Designing a minibinder for a UPF0033 domain-containing protein

The site on this UPF0033 domain-containing protein from Alphaproteobacteria poses a mixed chemical problem: tryptophan, proline and leucine side chains that avoid water lie beside arginines and an aspartate that need water or a polar partner.

The target sequence is: MADPRRLDTRGLKCPWPVLRAARAMREANAILLLADDPVALTDVPALAQANGWAITVHEQAGYAEYHLRKSEGRC

The starting binder, a 70-residue helical protein, is: MRALVRLARLLARENPDDVPVRAVARSISGYDEYPSRREAKRTIRLMIEELRDLHPEPGRLLMAAFKAAN

Nothing here is measured in a lab: both the structures and the verdicts come from computer prediction. Each step adds mutations to the best design so far, and their effects are judged together. Residues are the binder's unless marked as the target's.

Problem: Step 1 makes D17→M, L46→V and D53→E. D17 grazes target A50, L46 rests on target W16, and D53 forms a salt bridge with target R23 and a backbone hydrogen bond to target R26. What happens?

Solution: Predicted affinity holds steady, and the starting design stays. M17 settles against target A50 and V46 still meets target W16. E53 keeps the hydrogen bond but loses the salt bridge, so gains and losses may cancel.

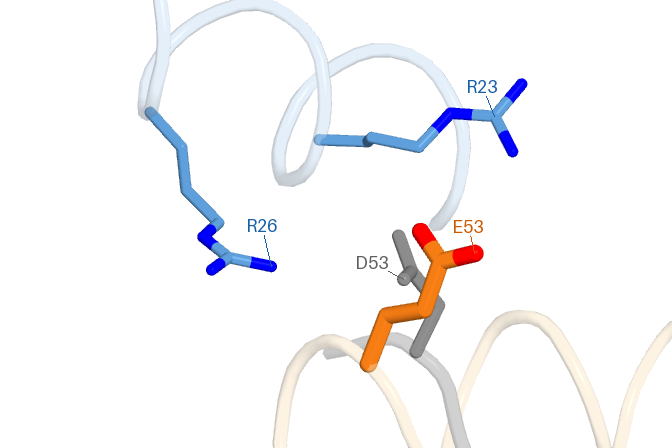
D53→E near target R23 and R26, with the old side chain gray, the new one orange and target residues blue. Throughout, dashed lines are the polar contacts of just the one model drawn; the text counts only contacts that most of the models share.

Problem: R26 lies against target C14 and pairs with target D43, M47 covers target P15 and W16, and H55 brushes target R26. What do R26→Y, M47→A and H55→Y do?

Solution: Predicted affinity falls sharply, and the variant is dropped. No reliable binding arrangement emerges, plausibly because a salt bridge and a large nonpolar contact disappear together.

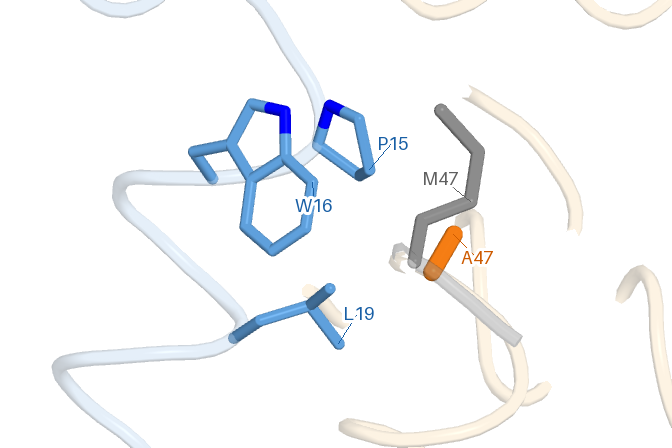
M47→A, overlaid on the earlier pose, with target P15, W16 and L19.

Problem: Step 3 tries D17→H, T43→A and L46→A. D17 grazes target A50, while T43 skims target W16 and L46 leans on it. How does this compare?

Solution: It scores about level with the start and is not kept. The contacts persist, even from A46 to target W16, suggesting that leucine's bulk is dispensable here.

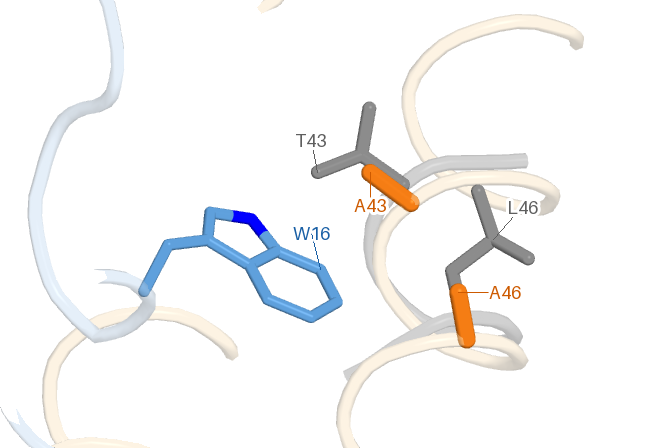
L46→A and T43→A beside target W16.

Problem: P20 sits on target L47 and L46 on target W16, while E50 touches target L19 and forms salt bridges with target R20 and R23. What follows from P20→N, L46→P and E50→D?

Solution: The mutations are expected to reduce affinity and are discarded. N20 moves to target V18 and L19, and P46 stays on target W16. The shorter D50 touches target R23 but makes neither salt bridge, a likely cost.

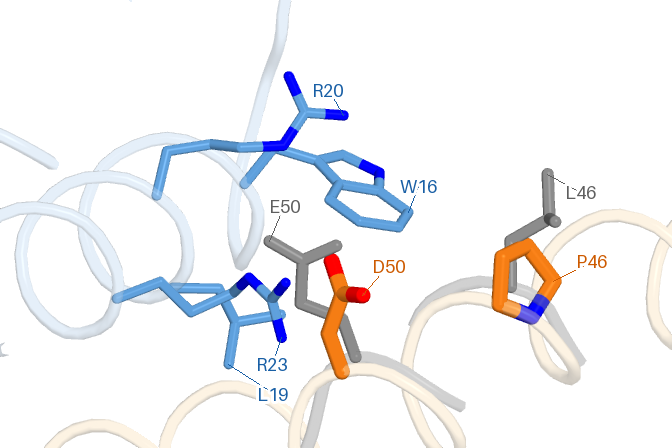
E50→D and L46→P with target W16, L19, R20 and R23.

Problem: Step 5 brings A23→L, L51→V and H55→E. A23 nestles against target P15, L51 has no lasting target contact, and H55 brushes target R26. What is the effect?

Solution: The variant scores below the start, which stands. L23 reaches target V18 and D43 instead, and S27 loses its hydrogen bond to the backbone of target C14. The larger leucine may be crowding the binder's second helix.

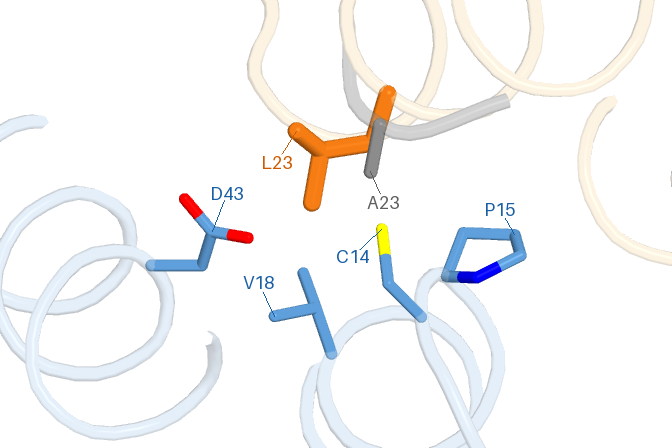
A23→L with target C14, P15, V18 and D43.

Problem: D32 and K67 make no steady contact with the target, and H55 only brushes target R26. What comes of D32→K, H55→R and K67→R?

Solution: Predicted affinity rises, and this becomes the best design so far. None of the new side chains holds the target steadily, so direct contacts do not explain the gain.

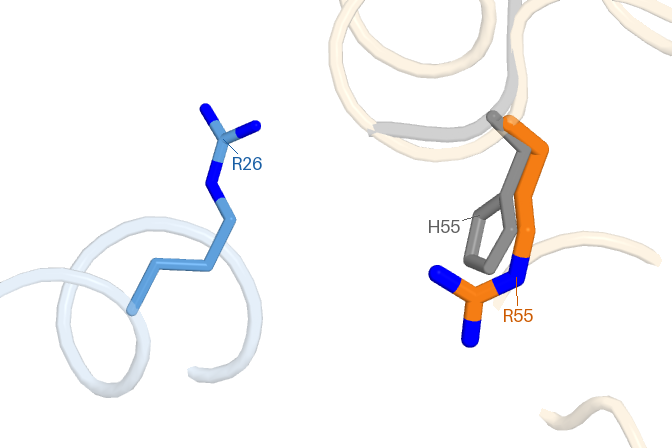
H55→R near target R26.

Problem: Step 7 applies A23→S, L46→R and D53→G. A23 meets target P15, L46 meets target W16, and D53 now pairs with both target R23 and R26. How does the complex respond?

Solution: The mutations are predicted to destabilize it greatly and are rejected. The binder cannot be placed with confidence. Glycine removes the acid serving two arginines and may also loosen the third helix.

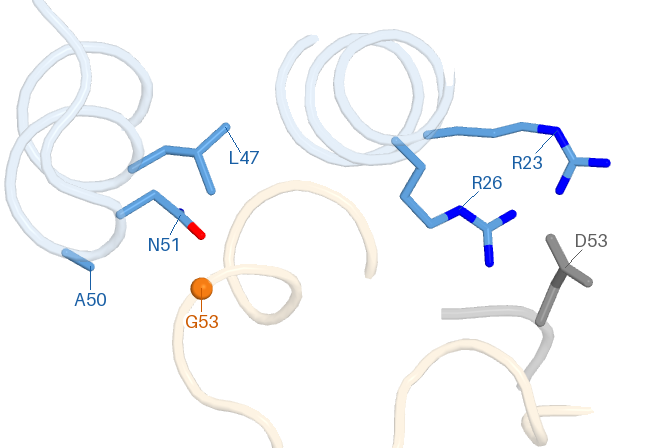
D53→G, overlaid on the earlier pose, with target R23, R26, L47, A50 and N51.

Problem: V24 lies on target P15 and L19, R26 now only skims target C14 and V39, and L54 spans target L19, A22, R23 and R26. What about V24→F, R26→L and L54→Y?

Solution: This is expected to be a much weaker binder and is set aside. F24 hardly reaches target P15, L26 has no steady partner, and Y54 retains only target A22 and R26. The rings probably fit poorly where branched side chains sat.

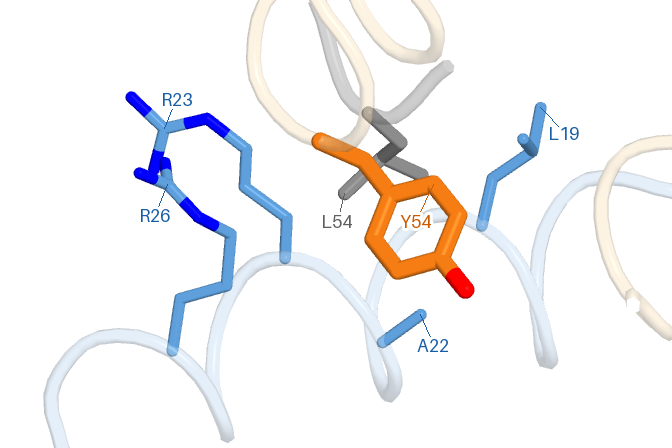
L54→Y with target L19, A22, R23 and R26.

Problem: Step 9 combines T43→S, L46→P and A64→R. T43 skims target W16, L46 rests on it, and A64 has no steady target contact. Where does this land?

Solution: The mutations are expected to enhance affinity, giving a new best design so far. P46 keeps target W16, while S43 and R64 make no lasting contact. Elsewhere, R26 settles onto target C14 and D53 onto target R23, though S27 leaves target P15. A subtle reseating may be responsible.

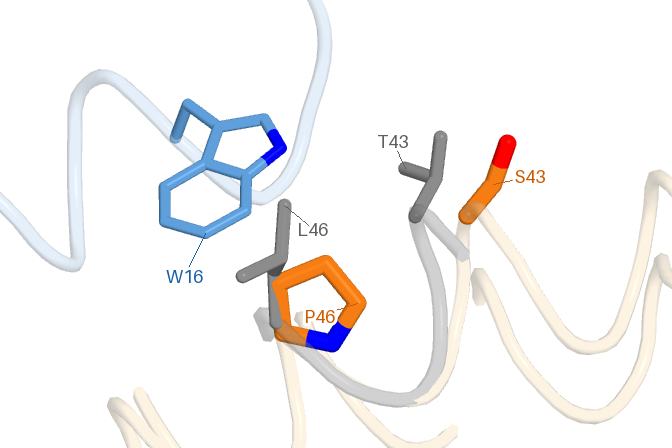
L46→P and T43→S beside target W16.

Problem: A23 touches target P15, while K32 and E49 have no steady target partner. What do A23→S, K32→D and E49→D bring?

Solution: Predicted affinity falls steeply, so none is kept. S23 stays on target P15 and adds a hydrogen bond to target D43, but R26 slips off target C14. Serine may disturb this corner, or undoing the earlier mutation at 32 may matter.

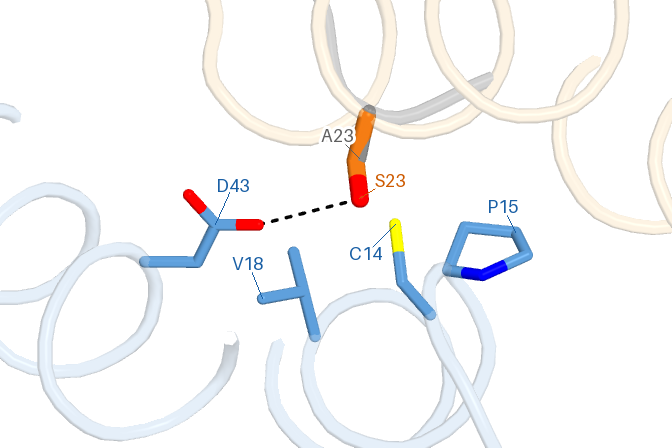
A23→S with target C14, P15, V18 and D43.

Problem: Step 11 makes P20→I, P46→F and E50→M. P20 contacts target L47, P46 contacts target W16, and E50 lies along target W16 and L19 while pairing with target R23. How do these greasier side chains fare?

Solution: The variant scores below the best design so far and is dropped. I20 shifts to target L19 and A22, F46 stays on target W16, and M50 touches target W16, L19 and R23. Neither position 50 nor D53 now makes a salt bridge to target R23, a loss that packing apparently fails to repay.

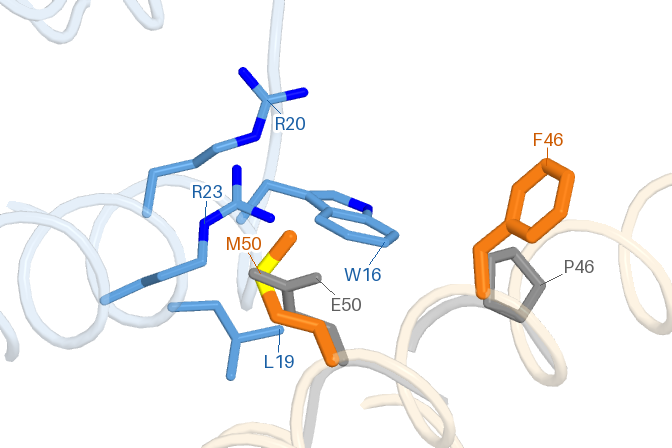
E50→M and P46→F with target W16, L19, R20 and R23.

Problem: V19 sits among target V18, D43, A46 and L47, A23 meets target P15, and M47 covers target P15 and W16. What results from V19→Y, A23→M and M47→R?

Solution: They are expected to reduce affinity severely and are discarded. No dependable pose is found. Crowding at 19 and 23, and a charge against nonpolar rings, are plausible causes.

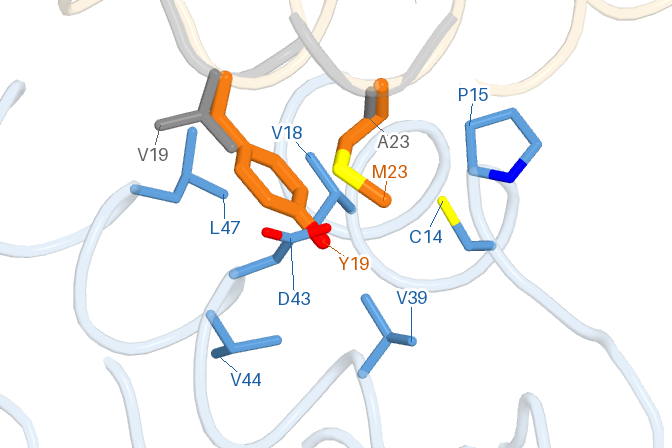
V19→Y and A23→M, overlaid on the earlier pose, with target P15, V18, D43, L47 and neighbors.

Problem: Step 13 tries V24→I, M47→V and L54→P. V24 touches target P15 and L19, M47 touches target P15 and W16, and L54 spans target L19, A22, R23 and R26. What is the verdict?

Solution: The variant scores far below the best design so far, which stands. Its placement is uncertain. Proline may distort the third helix at 54, and valine lacks methionine's reach.

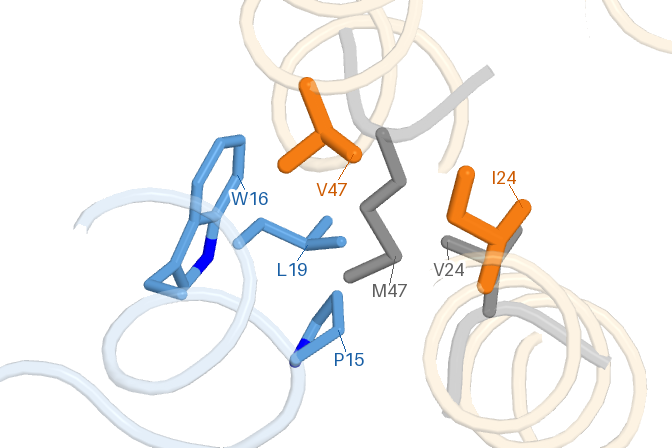
M47→V and V24→I with target P15, W16 and L19.

Problem: V19 contacts target V18, D43, A46 and L47, R26 pairs with target D43, and D53 pairs with target R23 and R26. What do V19→F, R26→Y and D53→E do?

Solution: Predicted affinity falls a long way, and the variant is rejected. F19 trades target V18 and D43 for target A50, and Y26 and E53 form no salt bridges. Since D53→E is tolerated in step 1, the aromatic residues are the likelier culprits.

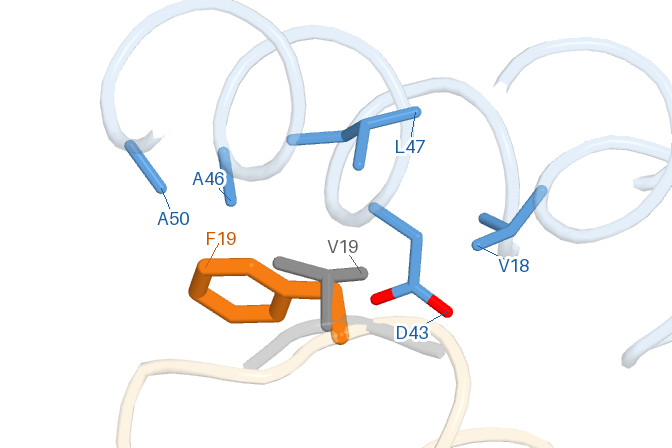
V19→F with target V18, D43, A46, L47 and A50.

Problem: Step 15 introduces D17→I, A23→Y and V24→W. D17 grazes target A50, A23 and V24 share target P15, and V24 also meets target L19. How does it turn out?

Solution: This is expected to be a far weaker binder and is not kept. It has no trustworthy pose, probably because large rings cannot fit where the helix passes close to the target.

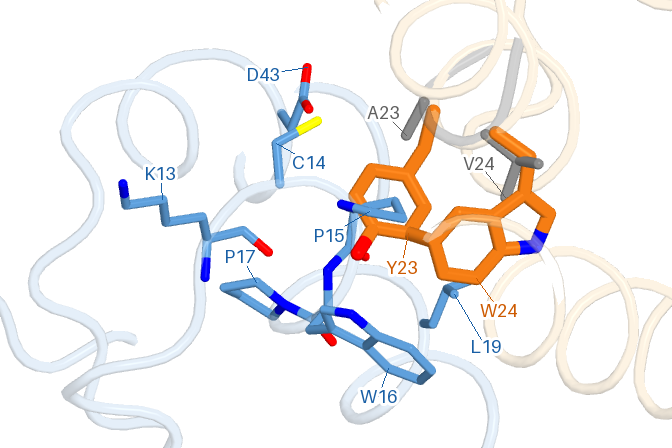
A23→Y and V24→W, overlaid on the earlier pose, with target C14, P15, W16, L19 and neighbors.

Problem: D17 brushes target A50, E50 pairs with target R23, and D53 pairs with target R23 and R26. What happens with D17→K, E50→Q and D53→A?

Solution: They are predicted to destabilize the complex strongly and are dropped. The binder shifts, and none of the new residues keeps a steady contact. The acids at 50 and 53 likely anchor it to the target's arginines.

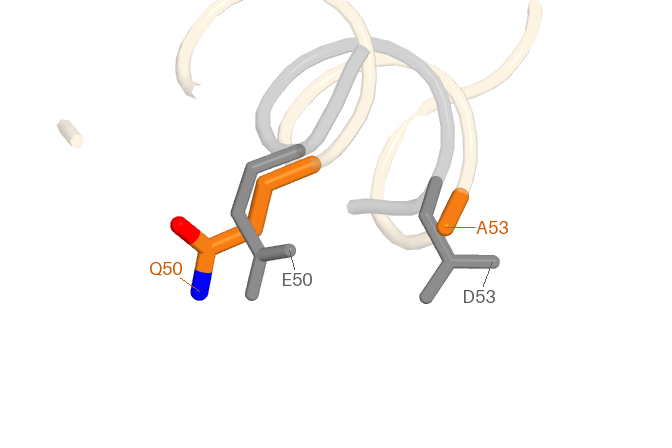
E50→Q and D53→A, with the old binder overlaid on the new pose.

Problem: Step 17 makes A23→M, V24→W and E50→L. A23 and V24 lie on target P15, and E50 touches target W16 and L19 and pairs with target R23. What is the result?

Solution: Predicted affinity falls heavily, so the best design so far stays. The modelled complex is too uncertain to show contacts, but added bulk and a lost charge could both contribute.

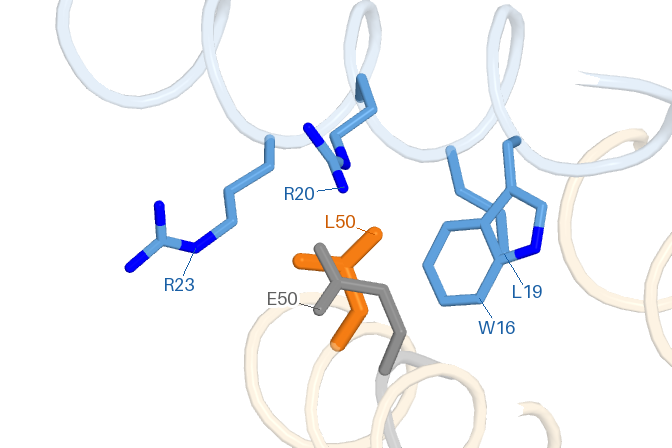
E50→L with target W16, L19, R20 and R23.

Problem: A23 meets target P15, E50 pairs with target R23, and L54 covers target L19, A22, R23 and R26. How do A23→S, E50→I and L54→E fare?

Solution: The variant scores far below the best design so far and is set aside. S23 and I50 keep the nonpolar contacts, but I50 cannot pair with target R23. E54 leaves target L19 and A22 and gains a salt bridge to target R26 as D53 loses its own. Where the acid sits seems to matter.

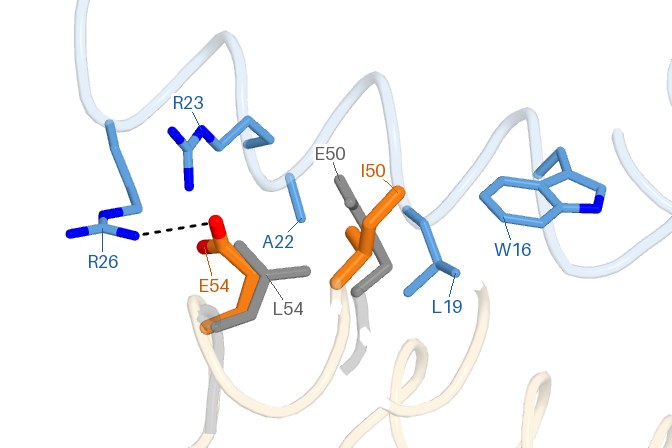
L54→E and E50→I with target W16, L19, A22, R23 and R26.

The best design overall comes from step 9. It carries D32→K, T43→S, L46→P, H55→R, A64→R and K67→R, has a confidently modelled interface, and is expected to be a much stronger binder than the start.

Its sequence is: MRALVRLARLLARENPDDVPVRAVARSISGYKEYPSRREAKRSIRPMIEELRDLRPEPGRLLMRAFRAAN

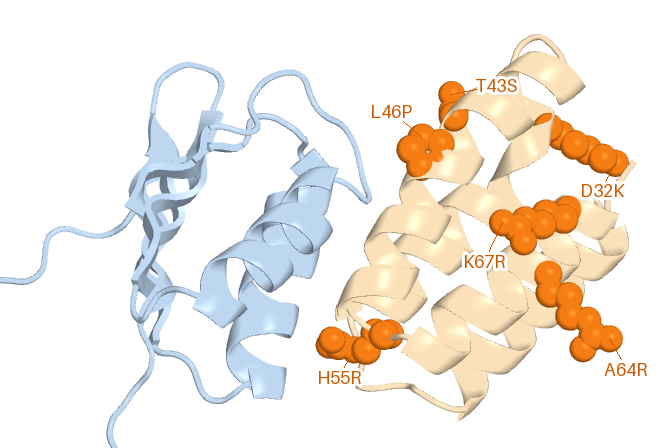
The final complex, with the target pale blue, the binder pale orange and the mutated side chains as orange spheres.

For this target, the predictions favor compact nonpolar side chains on the binder's second helix: V19 and P20 by target L47, and A23 and V24 on target P15. Beside them, R26 pairs with target D43 and S27 hydrogen-bonds to the backbone of target C14. On the third helix, they favor flexible, nonpolar M47 over target P15 and W16, aliphatic L54 against target L19 and A22, and the acids E50 and D53 facing target R23, with D53 also reaching target R26. Position 46 is permissive, touching target W16 with several different side chains.

The predictions disfavor combinations that put bulky residues at 19, 23 or 24, serine at 23, or a ring or charge at 54, and those that replace R26 or M47 or remove the acids at 50 and 53. The predicted gains come from steps that preserve this core and mostly change positions outside it.